Biochemist: Which surface of 50S ribosomal protein L6 does this antibody Fv cover?

The target is: MVIGVTEGFTKKLQLVGVGYRAAVKGNVINLSLGFSHPVDHQLPAGITAECPTQTEIVLKGADKQVIGQVAADLRAYRRPEPYKGKGVRYADEVVRTKEAKKK

The starting binder is: VH: EVQLVQSGAEVKKPGASVKVSCKASGYTPKVYIDHWVRQAPGQGLEWIGGIMAVIDKTFYRRKFQGRVTMTADTSTSTVYMELSSLRSEDTAVYYCAREIASDGYNIKYWGQGTLVTVSS VL: DVQVTQSPSSLSASVGDRVTITCRSSQSLLYYDGKDYLSWYLHKPGKAPQLLIYEASNRASGVPDRFSGSGSGTDFTLTISSLQPEDFATYYCQQSASYVYTFGQGTKVEIK

The predicted pose of the binder on its target:
């Protein structure tokens, strides 16, 4: 007897930086990342997105590998800077707080 | 897997320009960076620059700024590197290479190389 | 630009030897996410470069386990635990901590 149903997968991203924003229109994510033009990212079939705030993107879908690739593509448009992490991040990325190597 | 095939060898005179092509085939994620790397005789690998074709964003090593232009034709899956005002020290094997969006920030796929000879 | 410098420039070794190559970066390659963005490549004459190690210590797919990478921050090491005849090549470290990438000057590994 099956008593449960498997939910889809989710992946969250954050935009960090002055003036960086995202919005969703249908299956297109519009990104303002400080380039001369906004970036329009077309989502593949089976993936949906929402923006709970202007700086957050939530991806949902049944295929974890496809979600992972979409998230990587979004992050690749503006990779986080080394020290402050300004850019497009995965929401679960670790924020570095350690000092430089001393030994 | 991605395969990169480059145009053939070129012989050029000082002061001329060369345009090397690199055609991609196989699965390609939406966002990638195509890099150009060269090796002159007796020297190591030297990164020239890269292009993120989907947004036409280029990154050039300062040494090459003003002499290099990278362009892409996404309809033919082809990227180009043009190097102008050639000098004898520009004689090298030129590689295109593709970095696919991933956690690693690494250049995994490489073309076969194109020999450019600059001789007077 | 971030500079990476390798040592030694060349070495001679016998099959079965343990080989160690070092790479030093002019600034830390340790990102805010806790990862070191340094890669190692193998390059043989007449062939394209081949990725061996990424993120300082992760072996690329298909790379034999005799190749290992270590280090963090500014100091990195590539180790070949038991040198094989096919390992004659020049090895390069490469930083990708910024969009302007740089390679080390290379280490040529020759058999005695």
């Amino acid at each position: 007897m099956v008593i449960g149903v498997t939910e889809g997968f989710t992946k969250k991203l954050q935009l960090v930086g002055v003036g960086y924003r995202a919005a969703v229109k249908g299956n297109v994510i519009n990104l303002s990342l400080g380039f001369s033009h906004p970036v329009d990212h077309q989502l593949p079939a089976g993936i949906t997105a929402e923006c709970p705030t202007q700086t957050e993107i939530v991806l949902k879908g049944a295929d974890k590998q496809v979600i992972g690739q979409v998230a990587a593509d979004l992050r690749a448009y503006r990779r986080p800077e080394p020290y402050k992490g300004k850019g497009v991040r995965y929401a679960d990325e670790v924020v570095r707080t350690k000092e430089a190597k001393k030994k | 897997e991605v395969q990169l095939v480059q145009s053939g060898a070129e012989v050029k005179k000082p002061g001329a320009s060369v345009k090397v092509s690199c055609k991609a085939s196989g699965y390609t994620p939406k966002v990638y960076i195509d890099h150009w790397v060269r090796q002159a005789p007796g020297q190591g690998l030297e990164w020239i620059g890269g292009i993120m074709a989907v947004i036409d964003k280029t990154f050039y090593r300062r040494k090459f700024q003003g002499r290099v232009t990278m362009t892409a034709d996404t309809s033919t899956s082809t990227v180009y590197m043009e190097l102008s005002s050639l000098r004898s020290e520009d004689t090298a094997v030129y590689y295109c290479a593709r970095e696919i969006a991933s956690d690693g920030y690494n250049i995994k796929y490489w073309g076969q190389g194109t020999l450019v000879t600059v001789s007077s | 630009d971030v500079q990476v410098t390798q040592s030694p420039s060349s070495l001679s070794a016998s099959v079965g030897d343990r080989v160690t190559i070092t790479c030093r970066s002019s600034q830390s390659l340790l990102y805010y996410d806790g990862k070191d963005y340094l890669s190692w490549y193998l390059h043989k004459p007449g062939k394209a470069p081949q990725l061996l190690i990424y993120e300082a210590s992760n072996r690329a797919s298909g790379v034999p386990d005799r190749f290992s990478g270590s280090g963090s921050g500014t100091d990195f090491t590539l180790t070949i635990s038991s040198l094989q005849p096919e390992d004659f090549a020049t090895y390069y470290c490469q930083q990708s901590a910024s969009y302007v990438y740089t390679f080390g000057q290379g280490t040529k590994v020759e058999i005695k």

Structural biologist: A helix carrying Arg75 and Tyr77, the following loop with Arg79, and neighbouring patches around Phe35 and Glu93. Target residues have no prefix; H: and L: mark the binder's heavy and light chains, each numbered sequentially. Every structure and change in binding here is predicted rather than measured.

Biochemist: What happens with isoleucine in place of H:Val54, leucine in place of H:Ile55 and aspartate in place of L:Tyr31?

Structural biologist: That is expected to hurt. H:Ile54 leans more on Tyr77 and H:Leu55 keeps the same partners, but L:Asp31 gives up the ring's contact with Pro82, a possible cause. The starting design remains the incumbent.

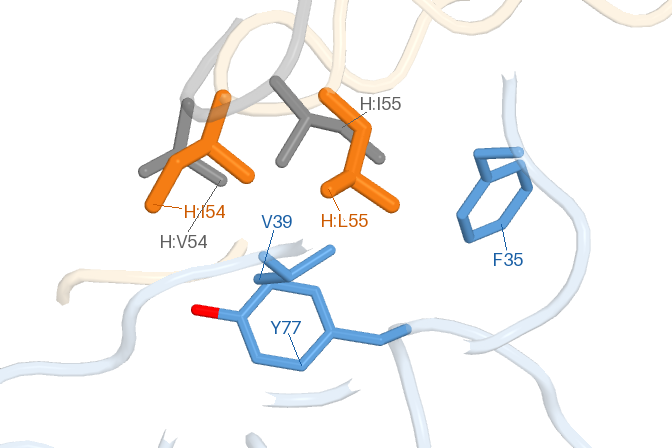
Replacements H:Ile54 and H:Leu55 near Phe35, Val39 and Tyr77, with old side chains gray, new ones orange and target residues blue. Each close-up shows one of several predicted models, with close polar atoms joined by dashes; the text follows the consensus of the predictions, so the two can differ.

Biochemist: And lysine in place of H:Val54, with arginine in place of H:Lys57?

Structural biologist: This mutant is expected to help, and becomes the incumbent. Valine only grazes Tyr77, whereas the longer lysine lies against it and hydrogen-bonds to it, plausibly supplying the gain. H:Arg57, like its predecessor, rests on Phe35 near the positive Arg78.

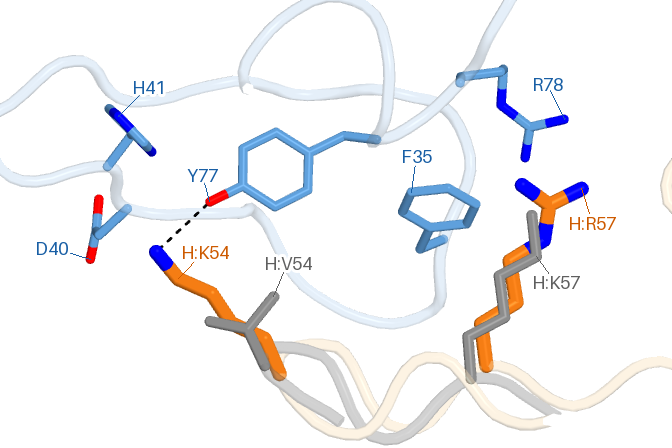
Replacements H:Lys54 and H:Arg57 with Phe35, Tyr77 and Arg78.

Biochemist: What about glycine in place of H:Asp56 and proline in place of H:Ala101?

Structural biologist: They are expected to hurt badly. Proline sits more fully on Ala76, and neither residue at H:56 holds a contact. Hydrogen bonds from H:Val31 to Asp73 and L:Tyr31 to Arg79 disappear, perhaps because the loops settle differently.

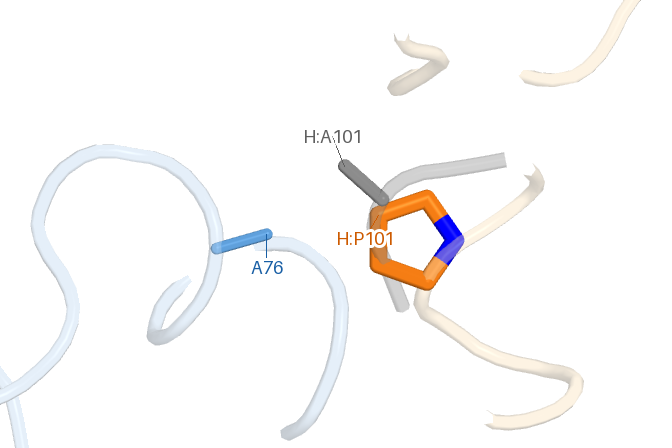
Proline in place of H:Ala101, beside Ala76.

Biochemist: Suppose we have threonine in place of H:Val31, leucine in place of H:Lys54, glutamine in place of L:Tyr31 and asparagine in place of L:Tyr32?

Structural biologist: Expect that to hurt greatly. The mutant has no reliable docked position, so its contacts are unknown. Removing two rings that cover Arg79, Pro80 and Arg89 may contribute.

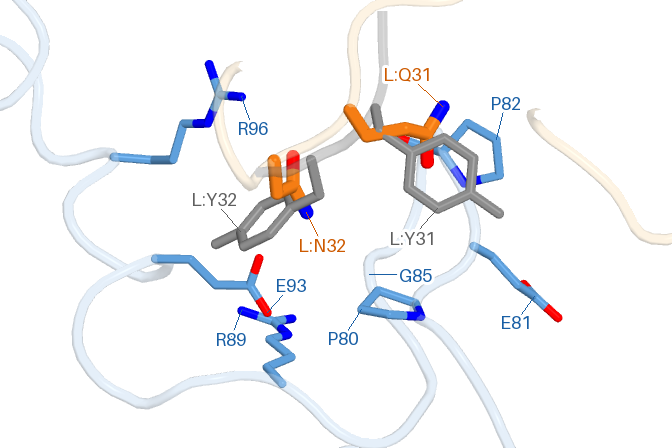
Replacements L:Gln31 and L:Asn32, overlaid on the incumbent's pose near Pro80, Pro82 and Arg89.

Biochemist: Alanine in place of L:Tyr32, with glycine in place of L:Ser96?

Structural biologist: Predicted binding is essentially unchanged, so the incumbent stays. Alanine loses the hydrogen bond to Arg89 and merely brushes its surroundings, while several bonds to Arg79 vanish. The contacts don't explain this tolerance.

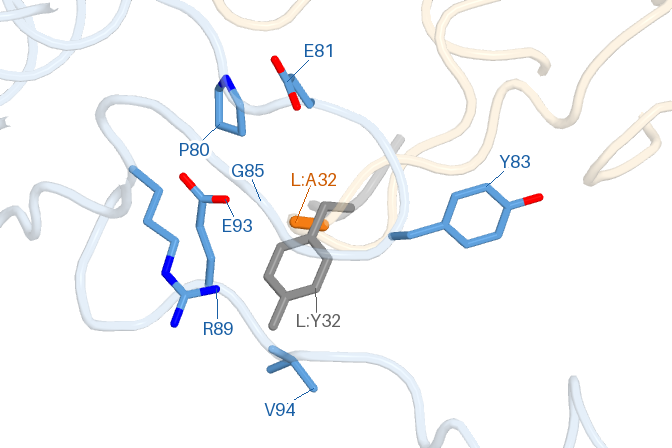
Alanine in place of L:Tyr32, near Gly85 and Arg89.

Biochemist: How about leucine in place of H:Arg57 and of L:Gln27, and aspartate in place of H:Glu99 and of L:Tyr32?

Structural biologist: The combination is expected to hurt. The shorter H:Asp99 loses the salt bridge to Arg79, and L:Asp32 brings negative charge near Glu93; either could be costly. H:Leu57 still meets Phe35, and L:27 stays out of contact.

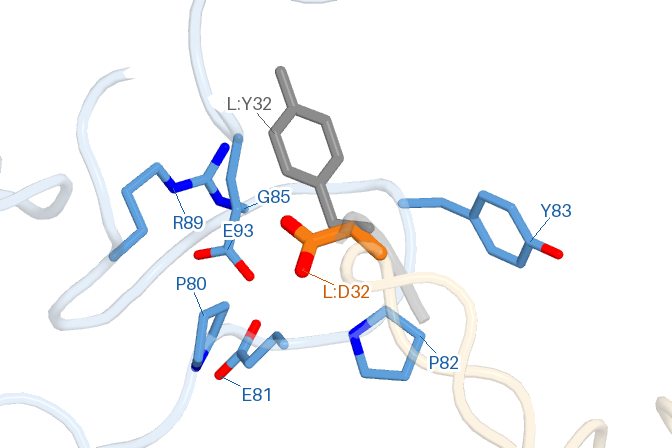
Aspartate in place of L:Tyr32, near Arg89 and Glu93.

Biochemist: Valine in place of H:Lys54, lysine in place of H:Arg57 and proline in place of H:Ala101?

Structural biologist: Those are expected to hurt considerably. Proline again meets Ala76, but the other two restore the starting residues, and losing the hydrogen bond to Tyr77 probably contributes.

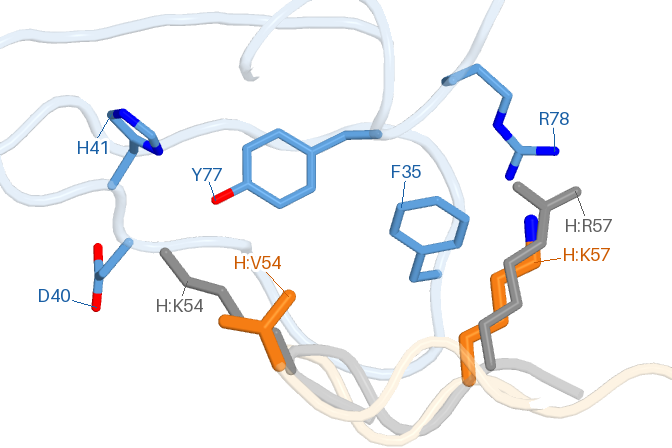
Replacements H:Val54 and H:Lys57 with Phe35, Tyr77 and Arg78.

Biochemist: What of threonine in place of H:Lys30, leucine in place of H:Met52 and valine in place of H:Lys54?

Structural biologist: This set is expected to hurt. H:30 trades Gln69 for His41, H:Leu52 only skims Tyr77, and valine cannot hydrogen-bond through its side chain. That suggests a looser hold on Tyr77.

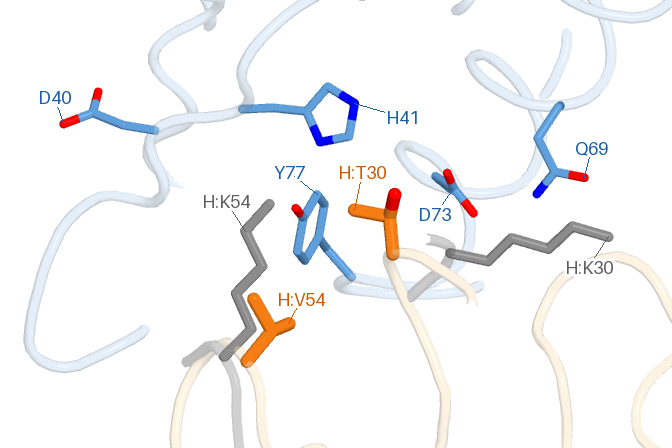
Replacements H:Thr30 and H:Val54 with His41, Gln69 and Tyr77.

Biochemist: Leucine in place of L:Tyr32 and phenylalanine in place of L:Tyr99?

Structural biologist: The pair is expected to hurt severely. Leucine contacts Pro80 instead of Gly85 and Arg89; phenylalanine lies against Arg79 but lacks the hydroxyl that bonds to its backbone. Since the alanine mutant tolerates losing the L:32 ring, that loss alone seems insufficient.

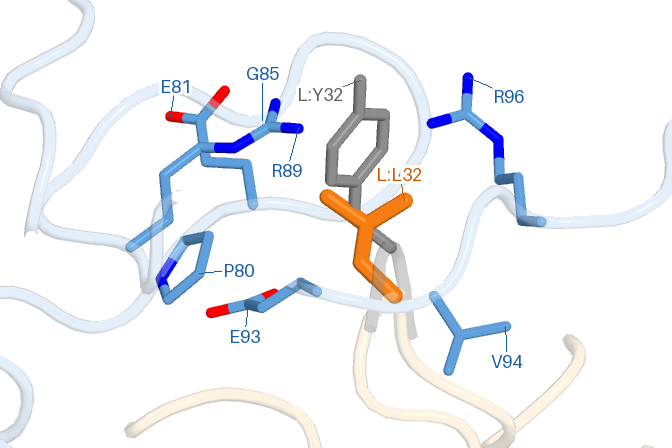
Leucine in place of L:Tyr32, near Pro80 and Arg89.

Biochemist: And tryptophan in place of H:Glu99, with tyrosine in place of L:Ser96?

Structural biologist: They are expected to hurt a great deal, and no dependable complex emerges. Both original residues bond to Arg79, so bulky rings may crowd it while also removing its counter-charge.

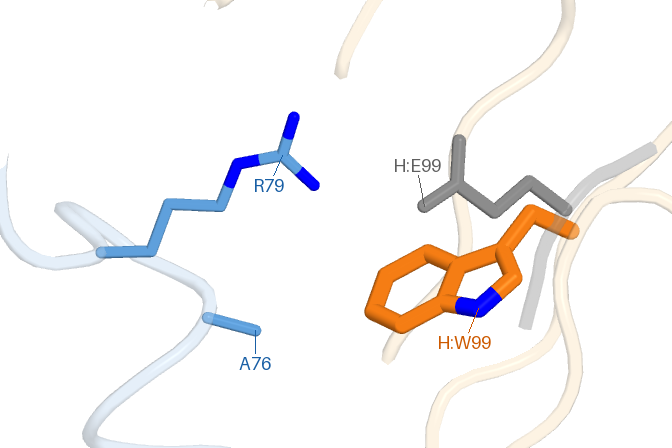
Tryptophan in place of H:Glu99, overlaid on the incumbent's pose near Ala76 and Arg79.

Biochemist: Consider serine in place of H:Arg57, leucine in place of H:Tyr105 and of L:Tyr31, and aspartate in place of L:Ser96.

Structural biologist: Expect it to hurt sharply. The binder's placement becomes uncertain. Both tyrosines and L:Ser96 touch Arg79 in the incumbent, so dismantling that cradle is a likely reason.

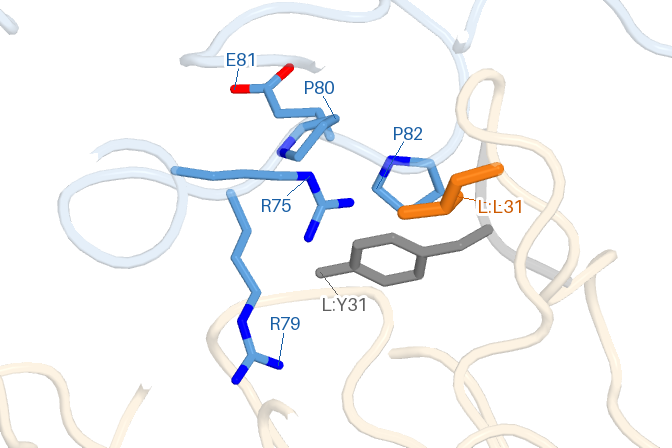
Leucine in place of L:Tyr31, near Arg79, Pro80 and Pro82.

Biochemist: Then proline in place of H:Lys30 and of H:Ala101, threonine in place of L:Ser98 and aspartate in place of L:Tyr99?

Structural biologist: Together they are expected to help, giving a new incumbent. H:Pro101 settles on Ala76, yet H:30 leaves Gln69 and both light-chain positions lose hydrogen bonds to Arg79, so the contacts explain little. Less positive charge may suit this arginine-rich surface. H:Pro101 also appears in two unfavourable mutants and cannot simply take the credit.

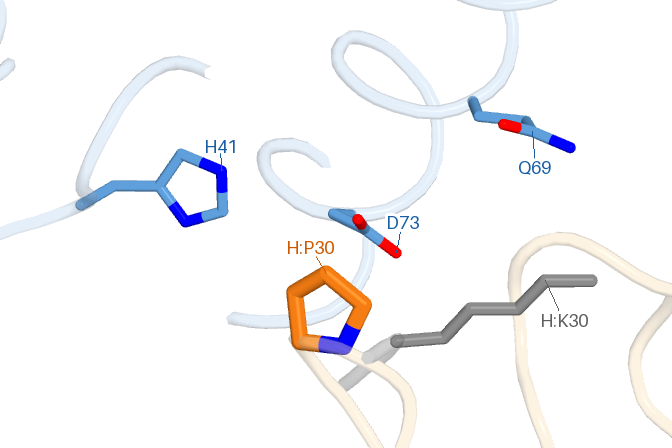
Proline in place of H:Lys30, near His41, Gln69 and Asp73.

Biochemist: Glycine in place of H:Pro29, isoleucine in place of H:Met52 and leucine in place of L:Val100?

Structural biologist: These are expected to help, and all three enter the incumbent. The effect looks indirect: H:29 and L:100 have no lasting contact before or after, and H:Ile52 leaves Tyr77 to graze Ala76. Meanwhile H:Lys54 gains a hydrogen bond to the Asp40 backbone, and H:Pro101 extends onto Ala72 and Asp73.

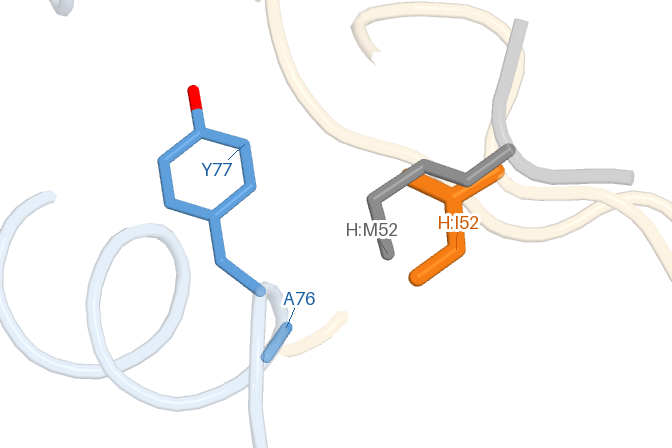
Isoleucine in place of H:Met52, near Ala76 and Tyr77.

Biochemist: What about tyrosine in place of H:Ile55 and of H:Arg57, with lysine in place of H:Pro101?

Structural biologist: That is expected to hurt heavily, leaving no trustworthy pose. A long, charged lysine may not fit where proline hugs the helix, and the tyrosines may crowd Phe35.

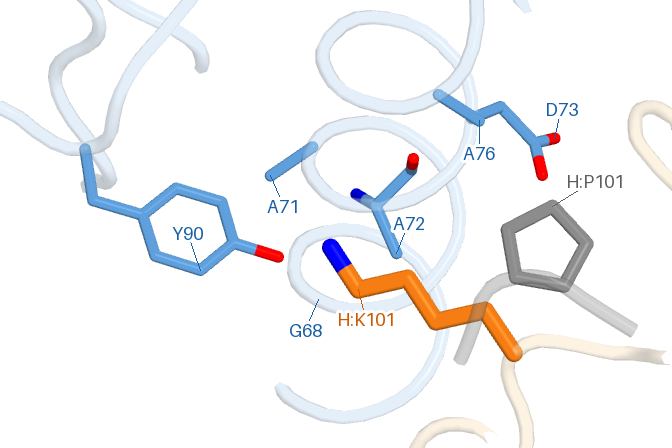
Lysine in place of H:Pro101, overlaid on the incumbent's pose near Ala72, Asp73 and Ala76.

Biochemist: Glutamine in place of both H:Arg57 and L:Asp33?

Structural biologist: Expect this to hurt substantially. L:33 loses its salt bridge to Arg75, H:57 keeps Phe35 but loses its bond to the Tyr77 backbone, and the binder shifts. Those links seem to outweigh any repulsion from nearby Glu93 and Arg78.

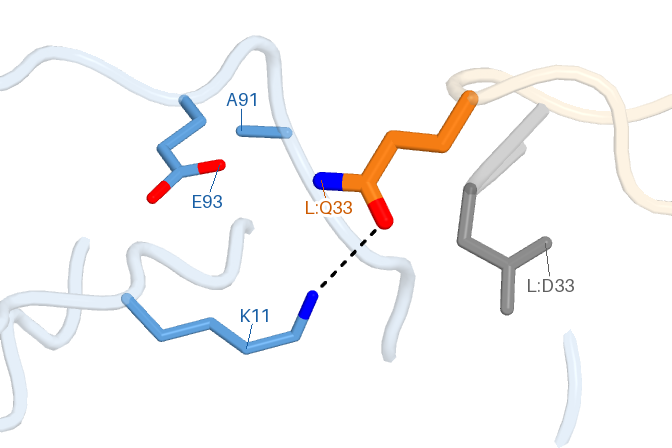
Glutamine in place of L:Asp33 near Lys11, Ala91 and Glu93, with the incumbent overlaid on the new pose.

Biochemist: And tyrosine in place of H:Pro30, phenylalanine in place of H:Ile55, leucine in place of L:Tyr32 and glutamate in place of L:Ser96?

Structural biologist: They are expected to hurt badly, and the mutant cannot be placed with confidence. In the incumbent, L:Tyr32 now hydrogen-bonds to Arg75, which leucine's side chain cannot do. The other three replacements add bulk, possibly too much.

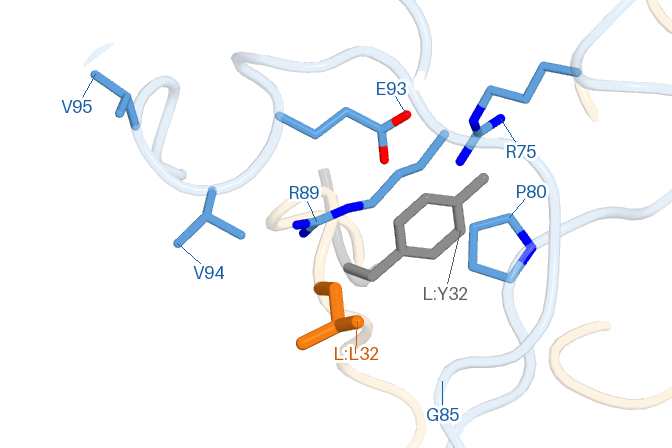
Leucine in place of L:Tyr32, near Arg75, Pro80 and Val95.

Biochemist: Which design comes out best overall?

Structural biologist: The incumbent carrying H:Gly29, H:Pro30, H:Ile52, H:Lys54, H:Arg57, H:Pro101, L:Thr98, L:Asp99 and L:Leu100. It is predicted to bind far better than the start, with a confidently modelled interface.

Its sequence is: VH: EVQLVQSGAEVKKPGASVKVSCKASGYTGPVYIDHWVRQAPGQGLEWIGGIIAKIDRTFYRRKFQGRVTMTADTSTSTVYMELSSLRSEDTAVYYCAREIPSDGYNIKYWGQGTLVTVSS VL: DVQVTQSPSSLSASVGDRVTITCRSSQSLLYYDGKDYLSWYLHKPGKAPQLLIYEASNRASGVPDRFSGSGSGTDFTLTISSLQPEDFATYYCQQSATDLYTFGQGTKVEIK

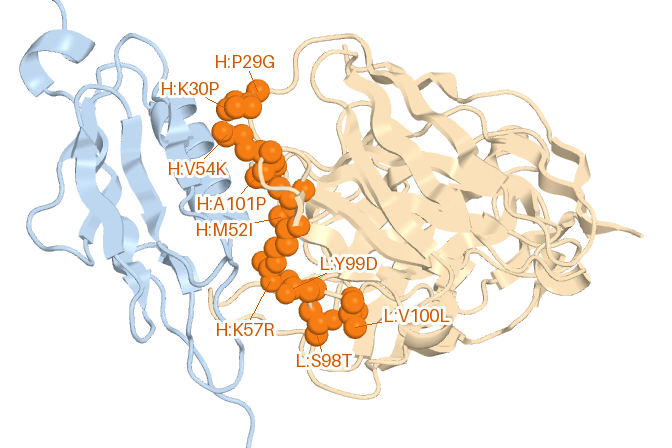
The final complex, with the target pale blue, the binder pale orange and replaced side chains as orange spheres.

Biochemist: So what does this target want from a binder?

Structural biologist: The predictions favor tyrosines and acids around Arg75 and Arg79. H:Tyr105 touches both; L:Tyr32 and L:Asp33 engage Arg75; and L:Tyr31, the L:Ser96 backbone and, in the final model, a salt bridge from L:Asp99 hold Arg79. They also favor compact nonpolar residues on the helix and the Phe35 patch, namely H:Val31, H:Pro101 and H:Ile55, beside long hydrogen-bond donors at H:54 and H:57.

They disfavor bulky residues at H:99 and L:96, aromatics at H:55, leucine or aspartate at L:32, and losing L:Tyr31 or L:Asp33. Every mutant combines replacements, so each single-position preference remains an inference.